The starting design is a 63-residue, three-helix minibinder against a YCII-related domain-containing protein.

Target sequence: MYVVSLTYKVPEEIVDFHLKAHVAWLQDAFDQGVFIVAGRKIPRTGALLLSNADRALLDAALVKDPFYVNGVAEFEVMEFHANRVAPGYENLLDS

Starting design: SFDEEIEELIRRLKTEESLRKALEYFELMLERARRGELGPGAPTEEEAEEIISAIRRARAARQ

Co-folded model of the target and the binder:
């Protein structure tokens, strides 16, 4: 399972300039099953994405993000094993 | 409209630091557009030139 951390490297106004394109890309990535959670950091310094897709599928999606393409955010990908889940979340277990 | 998006952008760039950073960013986007390096959400050459001009006018007006 992957956690993707986006850290903005441009002012918030530039982030917002690209926001519509980013949201469209994000919706498409969700529709393809790439991500299971997306949210903004608090405070608004970036975003976090959670994915249980294969790394190749994840990387193929990330290089198309308008925030990546237009130099809006720096991307960090962390892998972990989903060894334990709360009841009702068994589909997230690493298999 | 694009003109309304520029006006909103300029209105939100309230400090000299934010204007300078935005100018640097859109100058880079202009160079990329001129090389044909267009991607999702990237401004066209004409759009980048228009944004840069608006930022420069705002910097001059606030000095």
């Amino acid at each position: 399972m992957y956690v993707v951390s986006l850290t903005y490297k441009v002012p918030e106004e530039i982030v917002d300039f690209h926001l519509k394109a980013h949201v469209a890309w994000l919706q498409d990535a969700f529709d393809q099953g790439v991500f299971i959670v997306a949210g903004r950091k608090i405070p608004r310094t970036g975003a976090l994405l959670l994915s249980n897709a294969d790394r190749a599928l994840l990387d193929a999606a990330l290089v198309k993000d308008p925030f990546y393409v237009n130099g809006v955010a720096e991307f960090e990908v962390m892998e972990f094993h989903a060894n334990r889940v709360a009841p009702g979340y068994e589909n997230l277990l690493d298999s | 409209s694009f003109d309304e998006e520029i006006e909103e952008l300029i209105r939100r760039l309230k400090t000299e630091e934010s204007l300078r950073k935005a100018l640097e960013y859109f100058e880079l986007m202009l160079e990329r557009a001129r090389r044909g390096e267009l991607g999702p959400g990237a401004p066209t050459e004409e759009e980048a030139e228009e944004i840069i001009s608006a930022i420069r006018r705002a910097r001059a007006a606030r000095q």

All structures and binding outcomes here come from computation, and none has been measured.

From helix 1 and the loop after it, binder Leu9, Arg12 and Leu13 lie against target Glu13. On helix 2, binder Tyr25 sits against target Val10 and Ile14 and hydrogen-bonds to His18 and the Asn70 backbone. Binder Phe26 and, from helix 3, Ile51 cover target Phe17, while the loop around binder Pro40 reaches target Val69 and Asn70. This design is the initial lead.

## Variant 1: P40V and A42N

Together, P40V and A42N are computed to be strongly unfavorable. Binder Pro40 rests against target Pro66 and Val69, with a backbone hydrogen bond to Asn70, whereas valine only grazes this patch. Binder Asn42 gains its own hydrogen bond to target Asn70. Losing proline's rigidity may unsettle the loop, but the changes are not tested separately.

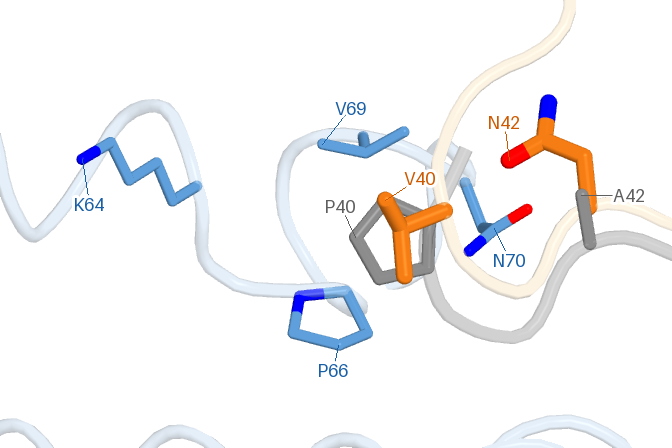
P40V and A42N near target Lys64, Pro66, Val69 and Asn70, with old side chains gray, new ones orange and target residues blue. Throughout, dashed lines are the polar contacts of just the one model drawn; the text follows the consensus of the predictions, so the two can differ.

## Variant 2: G39K

Predicted affinity decreases with G39K. Lysine makes fuller contact with target Val69 than glycine does, but neighboring binder Pro40 loses its packing against target Pro66 and Val69. The loop may need glycine's backbone freedom to seat itself.

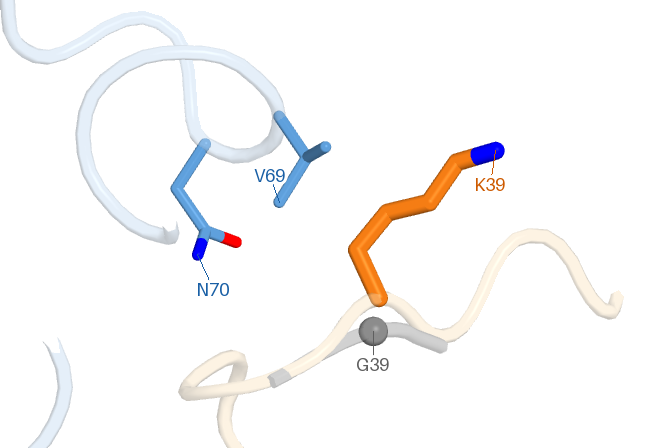
G39K beside target Val69 and Asn70.

## Variant 3: E5D

E5D comes out ahead in the prediction and becomes the current lead. On helix 1, binder Glu5 has no lasting target contact, while the shorter aspartate forms a salt bridge with target Lys20. Binder Leu9 also gains contact with target Phe17, suggesting that the helix settles more snugly.

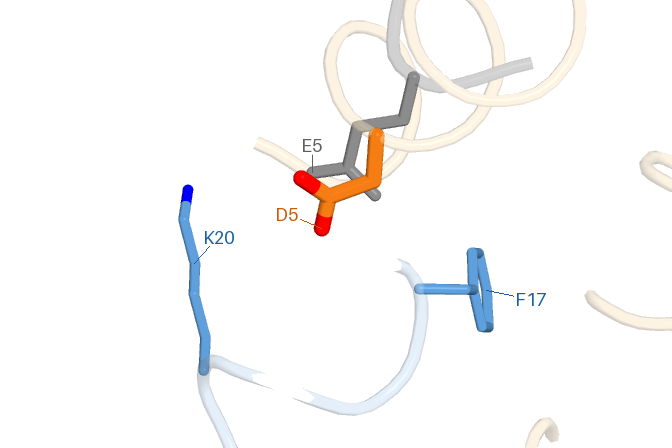
E5D with target Phe17 and Lys20.

## Variant 4: Y25W and A42V

The variant with Y25W and A42V is predicted to bind far worse than the current lead. Tryptophan keeps the contacts with target Val10, Ile14 and His18 but loses tyrosine's hydrogen bond to the Asn70 backbone. Binder Lys21, Phe26 and Pro40 also lose packing, so the larger ring may displace its neighbors. Binder Val42 only skims target Val69 and Asn70, and its share in the result is not isolated here.

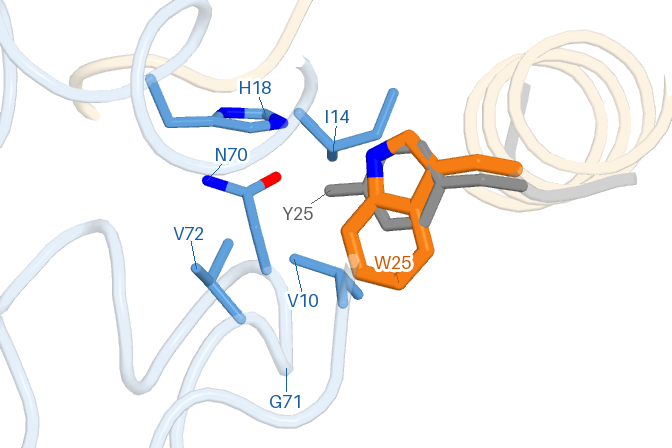
Y25W among target Val10, Ile14, His18 and Asn70.

## Variant 5: Y25L

The predicted effect of Y25L is strongly negative. Leucine still meets target Ile14, but gives up Val10 and the hydrogen bonds to His18 and Asn70. Binder Phe26 also leaves target Ile14, and new contacts elsewhere do not compensate. The site seems to need tyrosine's reach and hydroxyl as well as a hydrophobic surface.

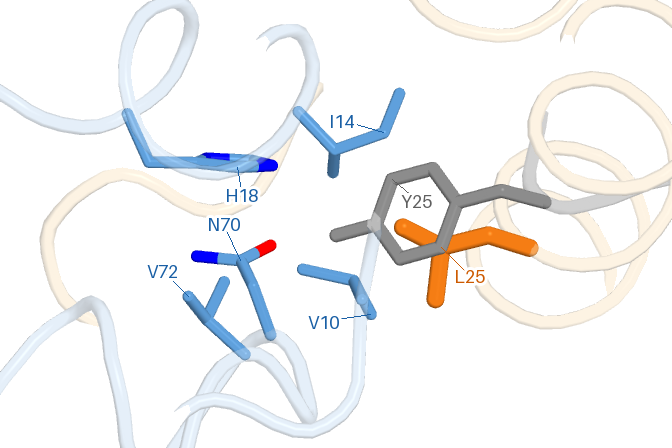
Y25L among target Val10, Ile14, His18, Asn70 and Val72.

## Variant 6: Y25Q and M29F

Y25Q with M29F falls far behind in the prediction. In the current lead, binder Tyr25 links the target's Ile14 and Asn70 regions, and binder Met29 brushes target Asn70. The variant cannot be placed reliably, so its contacts are unknown. Losing the tyrosine ring is a plausible cause, though the added phenylalanine may contribute.

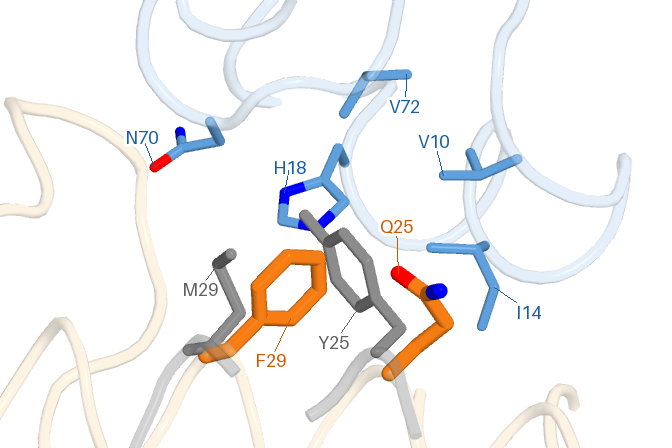
Y25Q and M29F with target Val10, Ile14, His18, Asn70 and Val72.

## Variant 7: R12S and R56E

With R12S and R56E, predicted affinity increases, and both join the current lead. Binder Arg12 forms salt bridges with target Glu12 and Asp16 but also sits near the positive target Arg44. Serine gives up the bridges, avoids that repulsion and stays against target Glu13. Binder position 56, on helix 3, has no stable target contact in either form. Charge relief may explain the gain, but neither change can be credited alone.

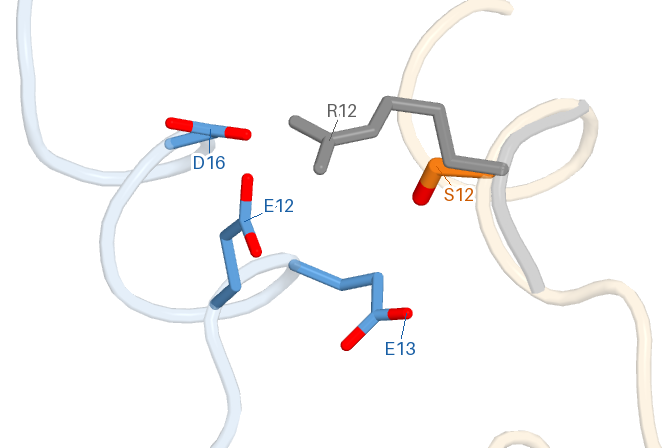
R12S beside target Glu12, Glu13 and Asp16.

## Variant 8: P43L

P43L is computed to be favorable and is carried forward. Binder Pro43 only grazes target Asn70, whereas leucine lies against target His18 and makes a backbone hydrogen bond to Asn70, possibly through the amide hydrogen that proline lacks. Binder Asp5, Met29 and Ala42 gain contact with target Phe17, Asn70 and Val69, respectively. Binder Arg32 and Pro40 lose their hold, so the loop appears to shift its grip toward positions 42 and 43.

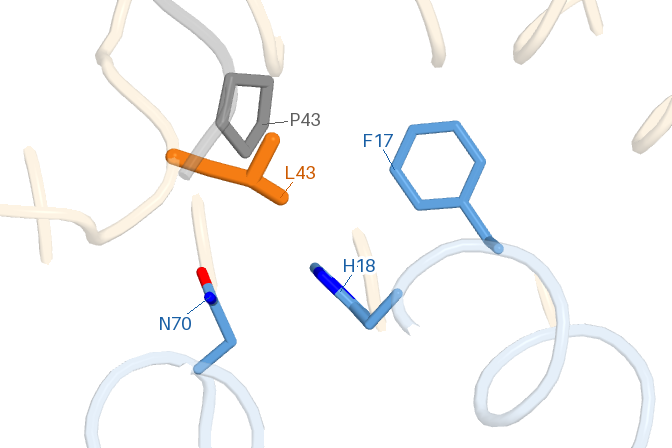
P43L with target Phe17, His18 and Asn70.

## Variant 9: K21E

K21E leaves predicted affinity about the same and is not kept. Either side chain rests against target Pro11 from helix 2, which suggests that this contact depends on the carbon chain more than the charge.

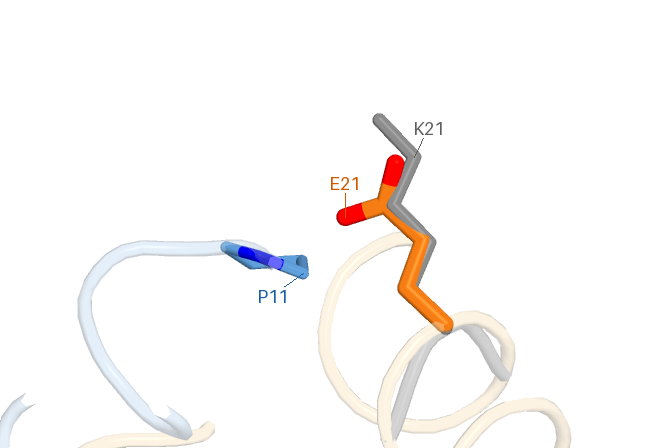
K21E beside target Pro11.

## Variant 10: I10M

The predicted effect of I10M is neutral, so the current lead stands. Neither residue at this helix 1 position engages the target. Binder Leu43 loses contact with target His18, at no evident cost.

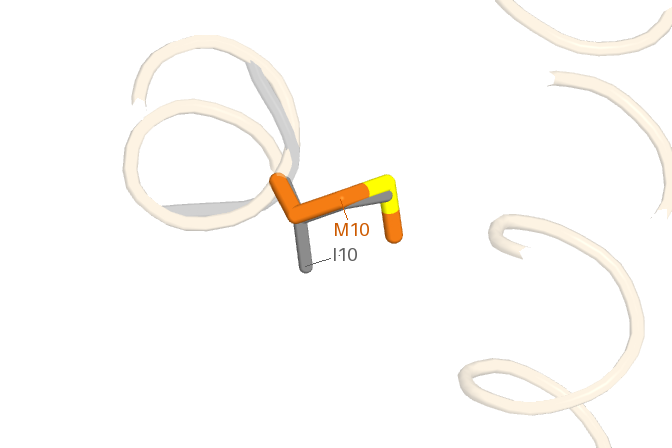
I10M, with no target residue near enough to draw.

## Variant 11: L13M and A42R

L13M and A42R come out level in the prediction and are not adopted. Binder Met13 meets target Glu13 as leucine does. Binder Arg42 stays against target Val69 and adds a hydrogen bond to its backbone, while binder Gly41 gains one to target Asn70. These bonds may do little more than replace bonds to water.

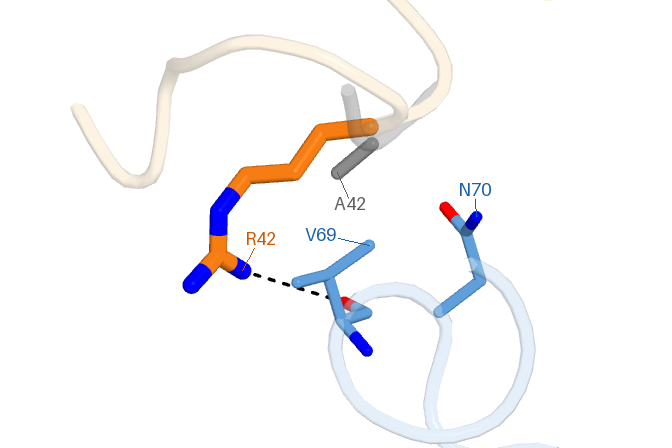
A42R beside target Val69 and Asn70.

## Variant 12: R32L

R32L is predicted to bind about as well as the current lead, which stays. Binder Arg32 no longer has its original hydrogen bond to the target Val69 backbone, and leucine makes no lasting contact either, so there seems little to lose.

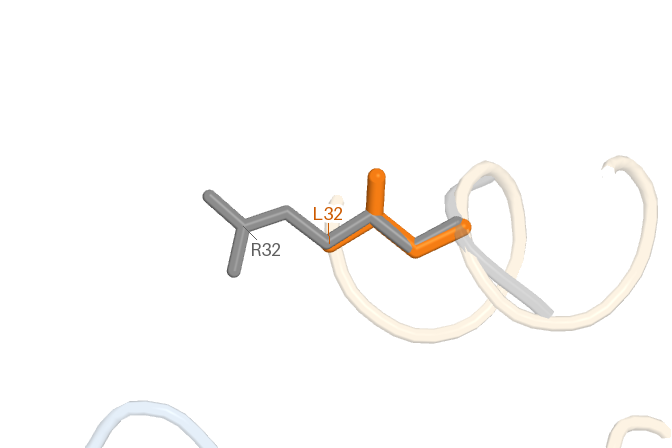
R32L, with no target residue within drawing range.

## Variant 13: L9S

Predicted affinity decreases sharply with L9S. Binder Leu9 lies across target Glu13 and Phe17, which the small, polar serine hardly reaches. Binder Asp5 also loses contact with target Phe17, and binder Glu8 loses the salt bridge to target Lys20 that it has in the current lead. Leucine probably anchors this stretch of helix 1.

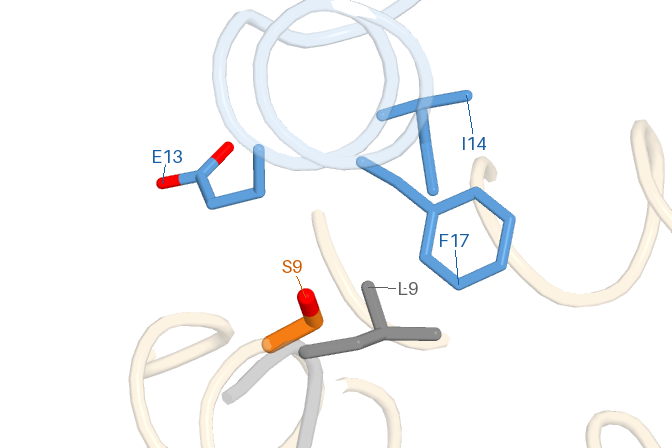
L9S with target Glu13, Ile14 and Phe17.

## Variant 14: I6Y and L38F

The pair I6Y and L38F is computed to be unfavorable. Tyrosine, like isoleucine, only brushes target Phe17, and binder Phe38 loses leucine's faint contact with target Val69. Binder Ala42 leaves Val69 too, although binder Gly41 and Leu43 gain contacts. These mixed shifts do not clearly explain the result.

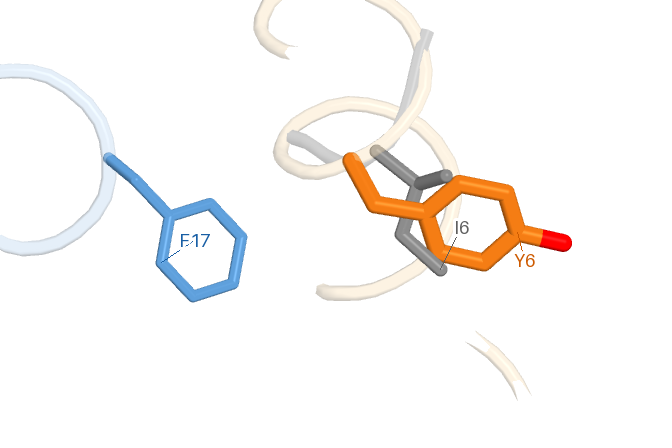
I6Y near target Phe17.

## Variant 15: A42V

Alone, A42V makes no appreciable difference to predicted affinity and is not kept. Valine sits against target Val69 as alanine does. Binder Gly41 gains a backbone hydrogen bond to target Asn70, while binder Leu43 loses target His18. This tolerance points to Y25W as the main problem in variant 4, though the loop has changed since then.

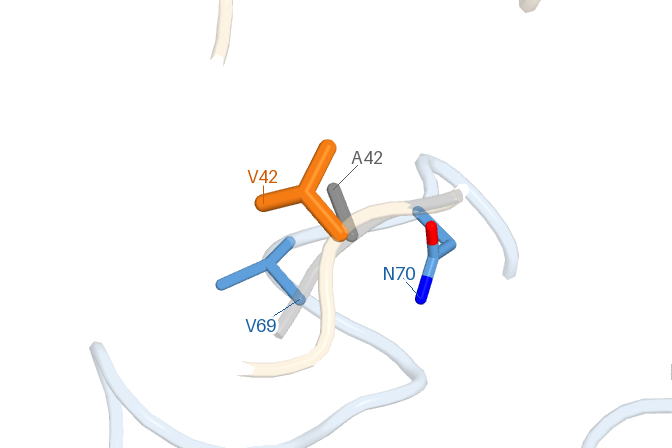
A42V beside target Val69 and Asn70.

## Variant 16: D5M

D5M is computed to be neutral, and aspartate stays. Methionine keeps the contact with target Phe17, but the salt bridges from binder positions 5 and 8 to target Lys20 disappear. Hydrophobic contact may make up for the lost charge pairing.

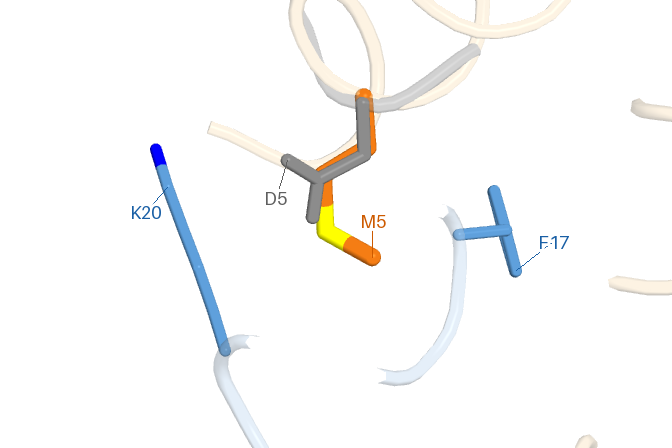
D5M with target Phe17 and Lys20.

## Variant 17: M29S and I51W

Combining M29S and I51W has a strongly negative predicted effect. In the current lead, binder Met29 lies against target Asn70 and binder Ile51 against target Phe17. No dependable binding arrangement emerges for the variant. Serine may be too short or tryptophan too bulky, and the effects cannot be separated.

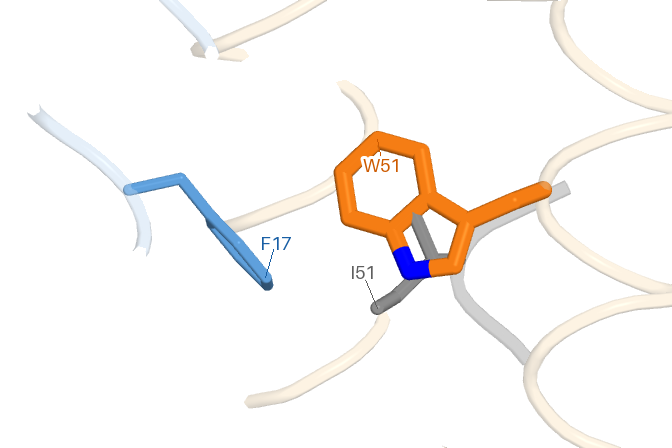
I51W near target Phe17.

## The final design

The best design carries E5D, R12S, P43L and R56E. It is predicted to bind far better than the starting design, with a confidently modelled interface.

Final sequence: SFDEDIEELIRSLKTEESLRKALEYFELMLERARRGELGPGALTEEEAEEIISAIERARAARQ

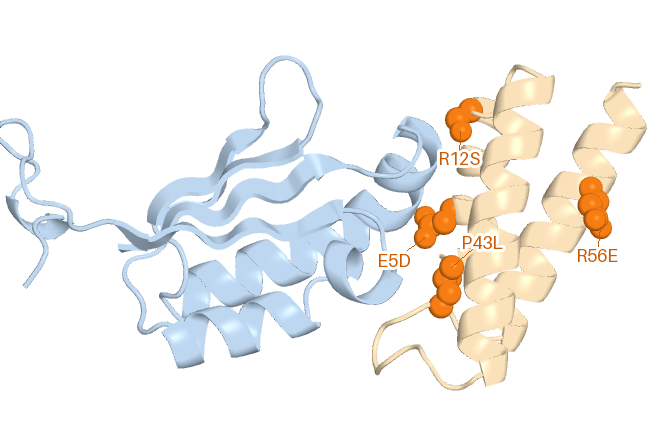
The final complex, with the target pale blue, the binder pale orange and side chains that differ from the start as orange spheres.

## What this target wants

The predictions favor tyrosine at binder position 25, where it meets target Val10 and Ile14 and hydrogen-bonds to His18 and the Asn70 backbone. They also favor hydrophobic cover for target Phe17 from binder Leu9, Phe26 and Ile51, although only Leu9 is tested alone. In the binder loop, they favor glycine at 39 and leucine at 43, whose backbone bonds to target Asn70.

The edges are more permissive. Aspartate or methionine suits binder position 5, serine at 12 does well alongside Glu56, and positions 10, 13, 21, 32 and 42 tolerate substitution. The predictions argue against replacing Tyr25, shrinking Leu9 to serine or putting lysine at 39, and against the pairs P40V with A42N, I6Y with L38F, and M29S with I51W.